A serine in a surface loop of the target, a bacterial VapC family toxin from a type II toxin-antitoxin system, offers its backbone as a hydrogen-bonding partner to a 66-residue minibinder.

Target: MIALLDTSALIWALETSPRLSATARAVIEDASNVILVSVVSAWEIEIKKALGRLAIPDNLEETIEAAGFVKRLVTFGDVRHLATLPRHHKDPFDRMLVAQAIGEGIPLISSDPQIARYRIQVIW

Starting binder: QLDKAARSFERALRRYARRIAVEQGSDTPESVRRILKRLLRRIIEANPGDLTARGRAARRILEELQ

Folding the sequences together gives this model.
């Protein structure tokens, strides 16, 4: 399958954190799956680093690729999908990740209960 | 010959390549194949030495496409 990581799931996967659910870990580690990482998550991570809320090495892009994840850029198509989203989230990063998952027709790997309010498949 | 997991990975990655092609305004078999090859090369470059299952699958799939 193809699945998109949310930012927290990405961080926990790269840290080998026990906060990553067994279900999410199994999907991420299965070599038959394509795991997408949005540049939106990289952007959010840089904001958190600048605020002192997160300690992630400066080689994030290289680390993502070495994990076998596929980078996904932001497109104007993604922005258009944003305009049609219900107002369940106020976090612009989470809203963009949901828009990308909807546009791809793929599940989002996320522990956030607010994601369940959208009409998308959630893996956790 | 590719195993079942590598074939599943190829199908998933090709689906993503097709989505990119549609977004670029060109959903032809040639456009999809070109994008798929580009994605495979990036995976191979990031996973040198055949150390990961995804890296090994990407190399074998790319070899079949050439």

All structures and outcomes here come from a prediction model that scores the interface, and none from laboratory measurement. Each candidate is made from, and compared with, the reference, the best design so far. Mutated positions always belong to the binder, and the residues they touch to the target.

## Candidate 1

Problem: Arg15 and Arg54 hydrogen-bond to target backbone, Arg19 forms a salt bridge with Glu104, and Ala46 touches Glu65. What does R15F/R19K/A46N/R54K do?

Solution: It is predicted to diminish binding sharply, leaving no reliable pose. Lysine keeps arginine's charge but lacks its branched hydrogen-bonding tip, which may matter, though no single mutation can be blamed.

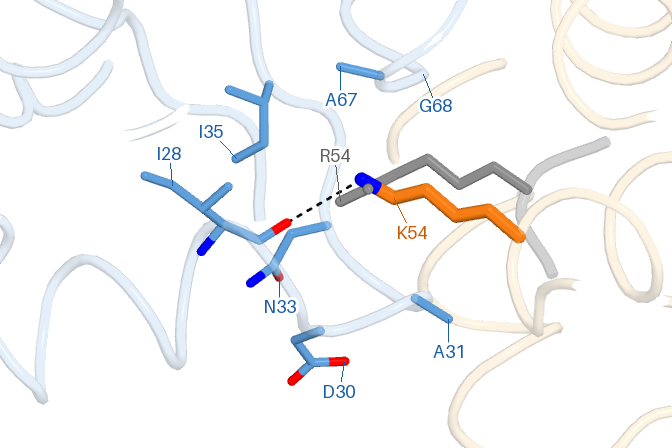
R54K near target Ile28, Asp30 and Asn33, with the old side chain gray, the new one orange and target residues blue. Dashes in these pictures mark polar contacts in a single prediction; a bond that most other predictions lack is treated as absent in the text.

## Candidate 2

Problem: Tyr16, in the first helix, lies against Leu36, Val70, Arg72 and Glu104. How does Y16L fare?

Solution: This mutation alone is far inferior by the score, and placement becomes uncertain. Leucine is hydrophobic too, but probably covers this broad, partly polar patch less well than tyrosine.

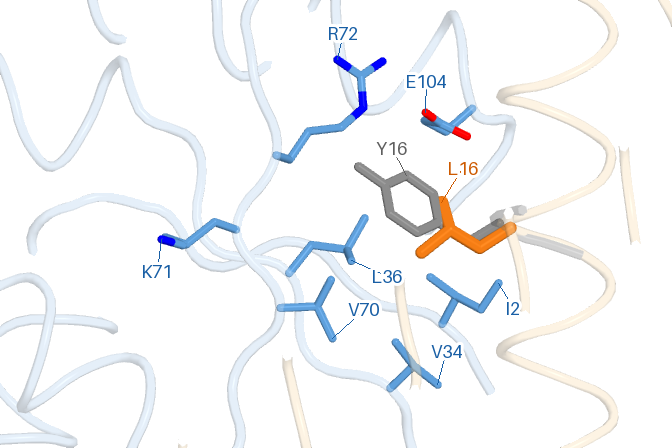
Y16L among target Leu36, Val70, Arg72 and Glu104.

## Candidate 3

Problem: Ile44, in the second helix, makes no lasting target contact. Does I44V matter?

Solution: It is predicted to boost binding and becomes the reference. Val44 makes no lasting contact either, so the contacts do not explain the gain.

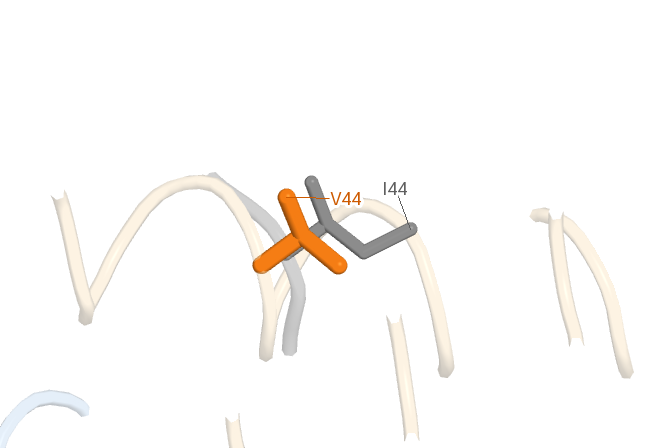
I44V, with no target residue close enough to draw.

## Candidate 4

Problem: Phe9 packs against Ser32, Asn33 and Val34, and its backbone bonds to Ser32. Tyr16 covers its patch, while Leu39 grazes Val70 and Ala53 grazes Ala31. What follows from F9Y/Y16R/L39N/A53V?

Solution: Predicted binding diminishes greatly, and no pose is convincing. Arg16 would bring positive charge to hydrophobic Leu36 and Val70, beside target Arg72, a plausible mismatch.

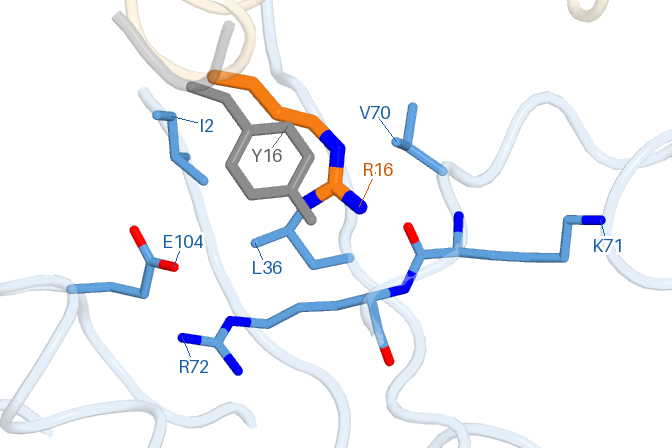
Y16R overlaid on the reference pose near target Leu36, Val70 and Arg72.

## Candidate 5

Problem: Leu13 touches Val34 and Glu23 touches Thr75. How does F9M/L13F/Y16M/E23Q compare, replacing these along with Phe9 and Tyr16?

Solution: The candidate is far inferior by the score and cannot be placed confidently. Flexible methionines may fit the surface less snugly than flat rings.

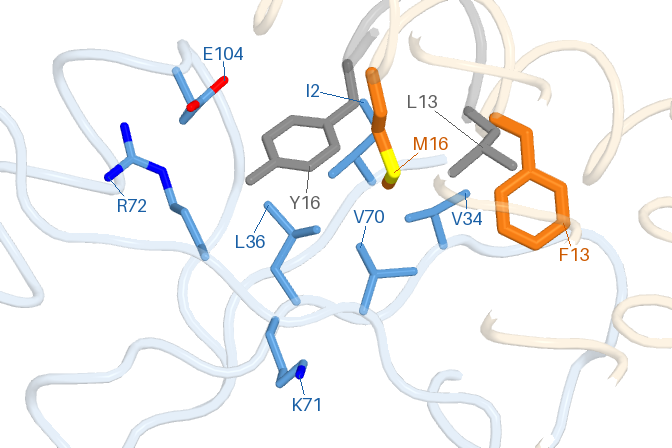
Y16M/L13F overlaid on the reference pose near target Val34, Leu36 and Val70.

## Candidate 6

Problem: Arg15 touches Ile2, Leu39 grazes Val70, and Arg42 pairs with Glu65. Arg54 bonds to the backbone of Ile28, Asp30 and Asn33. What about R15Q/L39F/R42M/R54N?

Solution: It is predicted to diminish binding, and the binder docks differently. Phe39 now meets Ile2 and Glu104, Met42 meets Arg72 and Glu104, Gln15 loses steady contact, and Asn54 only brushes Val70. The lost backbone bonds may have held the earlier orientation.

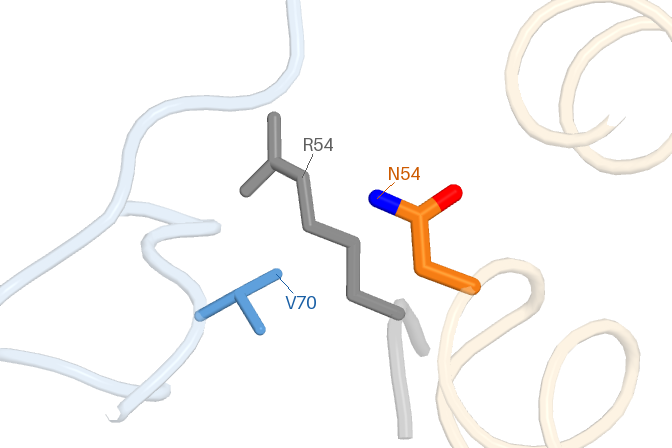
R54N near target Val70, with the old binder laid onto the new pose.

## Candidate 7

Problem: Arg15 bonds to the Glu104 backbone, and Arg19 to its side chain and the Gly103 backbone. Glu23 touches Thr75, and Ile43 grazes Val70. What does R15K/R19Q/E23F/I43F bring?

Solution: By the score it is much inferior, without a dependable pose. Neutral glutamine cannot form the salt bridge, one possible cause.

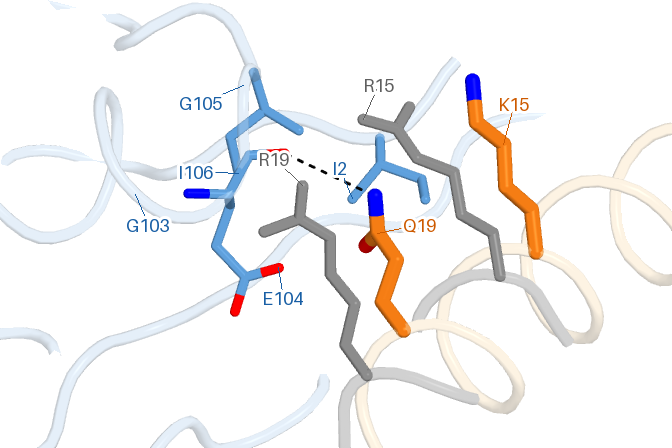
R19Q/R15K near target Ile2, Gly103 and Glu104.

## Candidate 8

Problem: Phe9 and Arg54 both engage the loop around Ser32, Ala46 touches Glu65, and Asn47 brushes Glu65 and Ala66. How does F9L/A46I/N47H/R54N fare?

Solution: A steep drop in binding is predicted, with placement unresolved. Asparagine is probably too short to reach the backbone groups that arginine does.

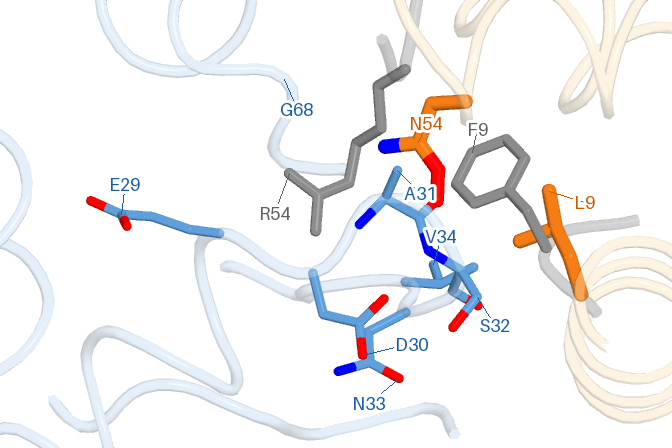
R54N/F9L beside target Asp30, Ser32, Asn33 and Val34.

## Candidate 9

Problem: Ala5 touches Ser32, Leu39 grazes Val70, and Leu51 has no steady contact. Arg42 pairs with Glu65 but sits near Lys71. What does A5P/L39Q/R42A/L51A do?

Solution: Superior by the score, it becomes the reference. Pro5 and Gln39 keep the old contacts, and Ala42 rests on Glu65. Binder Leu13 gains Val70, Ile43 gains Gly68, and Glu23 bonds to Thr75, while Tyr16 and Arg19 lose bonds to target backbone. Relief from repulsion by Lys71 may help offset the lost salt bridge.

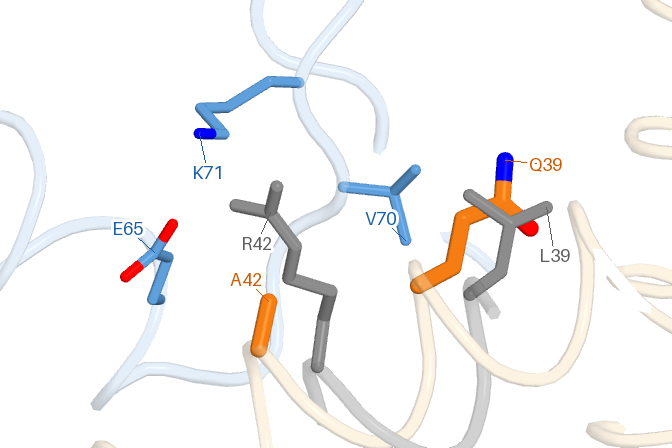
R42A/L39Q near target Glu65, Val70 and Lys71.

## Candidate 10

Problem: Phe9 and Arg54 hold the Ser32 loop, Glu23 bonds to Thr75, and Ile43 covers Gly68. What comes of F9H/E23W/I43V/R54S?

Solution: This set is predicted to diminish binding severely, and no clear pose emerges. A more polar ring and a short serine may both loosen the hold on the loop.

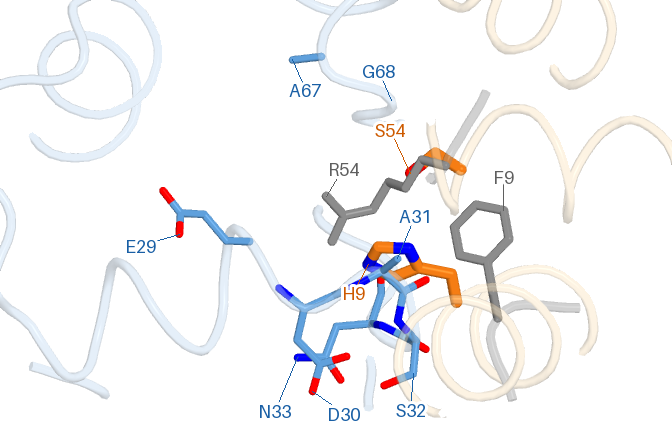
R54S/F9H overlaid on the reference pose near target Asp30, Ser32 and Asn33.

## Candidate 11

Problem: Ala12 touches Val34, Tyr16 touches Leu36 and Val70, Arg19 pairs with Glu104, and Ala53 grazes Ala31. How does A12Q/Y16L/R19F/A53I compare?

Solution: It is inferior by the score. Gln12 adds Met1 and Ile2, Leu16 keeps Leu36 and Val70, Phe19 rests on Gly103 and Glu104, and Ile53 on Ala31. Leucine can thus occupy position 16 in this setting, but the added packing may not repay the missing salt bridge.

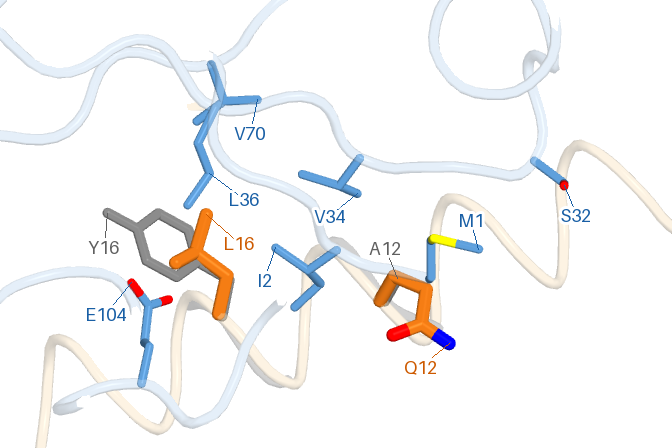
Y16L/A12Q near target Met1, Ile2, Val34, Leu36 and Val70.

## Candidate 12

Problem: Pro5, Phe9 and Arg54 all meet the Ser32 loop, and Gln39 grazes Val70. What happens with P5Y/F9Q/Q39M/R54I?

Solution: Binding is predicted to diminish greatly, with no trustworthy pose. Isoleucine's side chain cannot donate hydrogen bonds, which likely contributes.

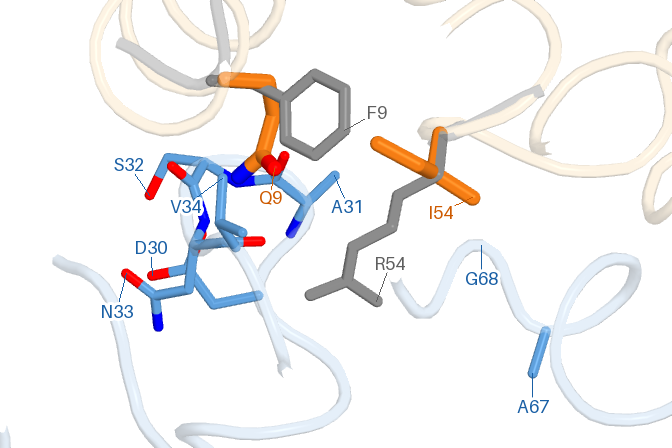
R54I/F9Q overlaid on the reference pose near target Asp30, Ser32 and Asn33.

## Candidate 13

Problem: Phe9 lies along the loop, Arg15 touches Ile2, Ala42 touches Glu65, and Asn47 bonds to the Ala66 backbone. What about F9Y/R15E/A42D/N47Q?

Solution: The result is far inferior by the score. Tyr9 and Glu15 preserve the old contacts and Gln47 adds a bond to the Glu65 backbone, but Asp42 loses contact and binder Leu13 leaves Val70. The new acids may be repelled by target Glu104 and Glu65.

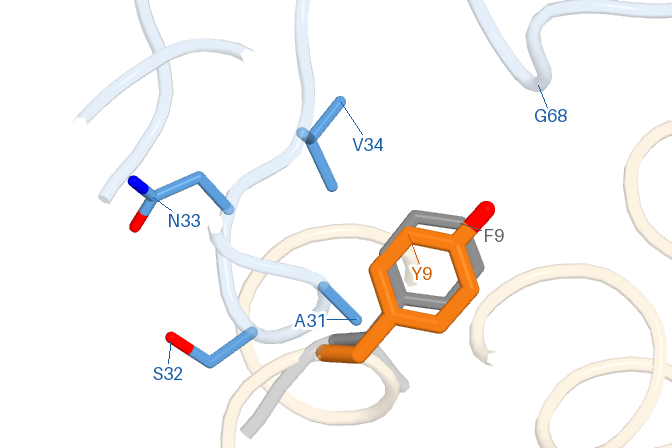
F9Y against target Ser32, Asn33 and Val34.

## Candidate 14

Problem: Ser8 touches Ser32 and Ala53 grazes Ala31, while loop residues Ser26 and Asp50 have no steady contacts. What does S8D/S26D/D50G/A53P do?

Solution: A boost in binding is predicted, making this the reference. The mutated positions gain no contacts, and binder Asn47 loses Ala66. Glycine and proline might favor the turn into the third helix, but the contacts offer no explanation.

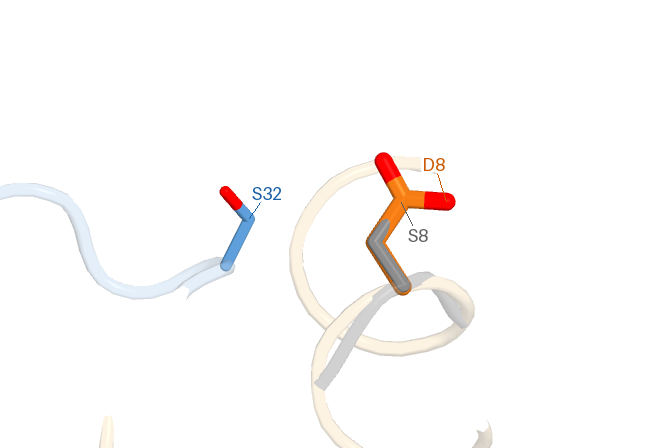
S8D beside target Ser32.

## Candidate 15

Problem: Phe9 bonds through its backbone to Ser32, Leu13 touches Val34 and Val70, Glu23 bonds to Thr75, and Pro53 grazes Ala31. How does F9Y/L13H/E23S/P53I fare?

Solution: It proves far inferior by the score. Tyr9 and Ile53 pack against Ala31, but the Ser32 bond disappears, His13 loses Val70, and Ser23 leaves Thr75. Polar histidine probably suits the valines poorly. Tyr9 kept that bond in candidate 13, so tyrosine need not break it.

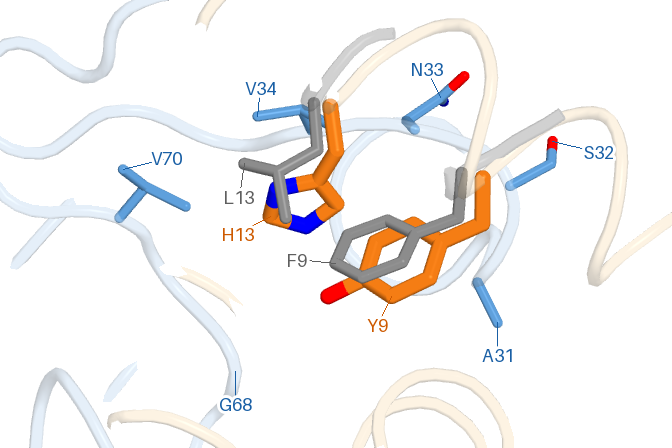
F9Y/L13H near target Ser32, Val34 and Val70.

## Candidate 16

Problem: Phe9 and Ala12 share Val34, Ala42 brushes Glu65, and Arg54 bonds to the loop. What follows from F9K/A12L/A42V/R54A?

Solution: The model predicts greatly diminished binding and settles on no pose. Lysine likely matches Val34 poorly, and alanine removes arginine's hydrogen-bond donors.

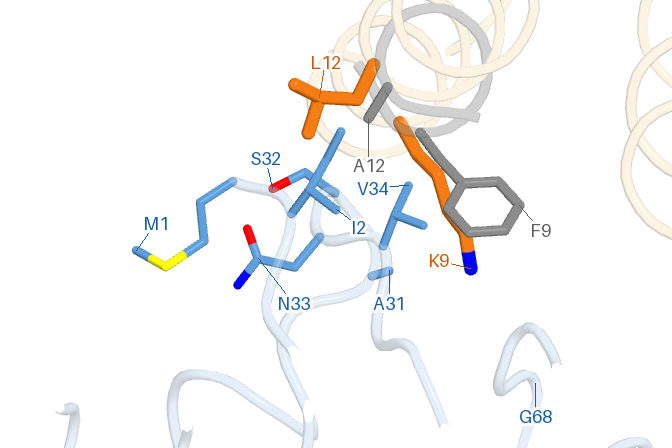
F9K/A12L near target Ile2, Ser32 and Val34.

## Candidate 17

Problem: Pro5 brushes Ala31 and Ser32, Leu13 and Tyr16 share Val70, and Arg54 holds the loop. How does P5E/L13A/Y16H/R54I compare?

Solution: Far inferior by the score, it lacks a reliable placement. Reduced hydrophobic cover and lost backbone bonds could both contribute.

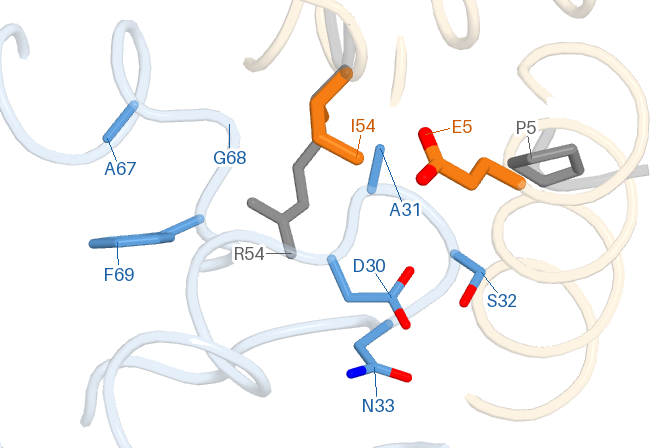
R54I/P5E overlaid on the reference pose near target Asp30, Ala31 and Ser32.

## Candidate 18

Problem: Ala12 touches Val34, Tyr16 covers Leu36 and Val70, and Ile43 and Arg54 meet Gly68. What does A12E/Y16Q/I43V/R54N bring?

Solution: It is predicted to diminish binding markedly, leaving the pose undetermined. Glutamate and glutamine would set polar groups against hydrophobic side chains, probably at a cost.

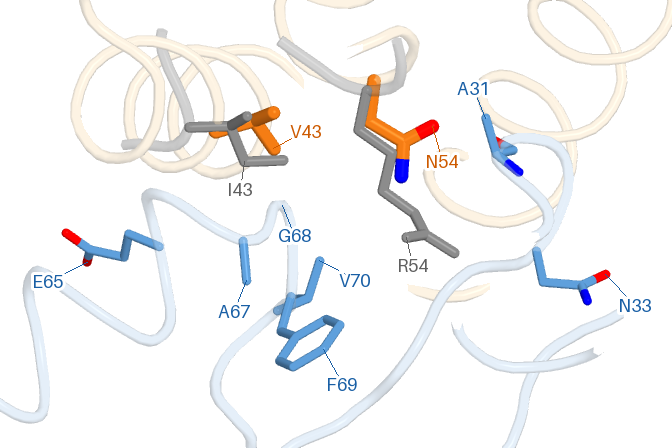
R54N/I43V overlaid on the reference pose near target Asn33, Gly68 and Val70.

## Candidate 19

Problem: Leu13 and Tyr16 pack against Val70, Ala46 touches Glu65 and Ala66, and Arg54 bonds to the loop. What about L13F/Y16F/A46D/R54A?

Solution: The score marks it as much inferior, with no confident placement. Asp46 may repel target Glu65, and Ala54 cannot reproduce arginine's bonds, so this says little about Y16F itself.

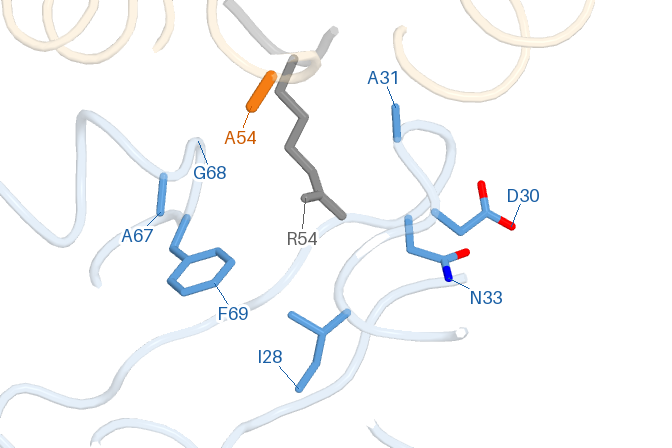
R54A overlaid on the reference pose near target Ile28, Asp30 and Asn33.

## What the target wants

Candidate 14 is the best overall, far superior to the start by the score and with a confidently predicted interface. It carries I44V, A5P/L39Q/R42A/L51A and S8D/S26D/D50G/A53P.

Final binder: QLDKPARDFERALRRYARRIAVEQGDDTPESVRRILKRQLRAIVEANPGGATPRGRAARRILEELQ

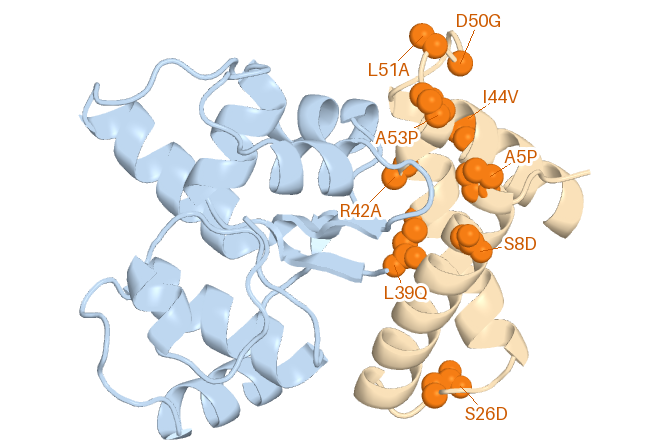
The final complex, with the target pale blue, the binder pale orange and side chains that differ from the start as orange spheres.

The predictions favor a first helix with a hydrophobic face: Phe9, small Ala12 and Leu13 around target Val34, and Tyr16 across Leu36 and Val70. Polar contacts frame this face, with binder Arg19 pairing with Glu104, Glu23 bonding to Thr75, and the long Arg54 reaching the backbone of Ile28, Asp30 and Asn33. Binder Arg15 packs against Ile2, while Ile43 and Ala46 rest on the stretch from Glu65 to Gly68.

The gains all come from mutations at or beyond the interface's edge. The predictions argue against replacing binder Phe9, Tyr16 or Arg54, setting polar groups on the target's valines, or adding acids near its Glu65 and Glu104. Apart from Y16L, these warnings rest on combined mutations and remain inferences.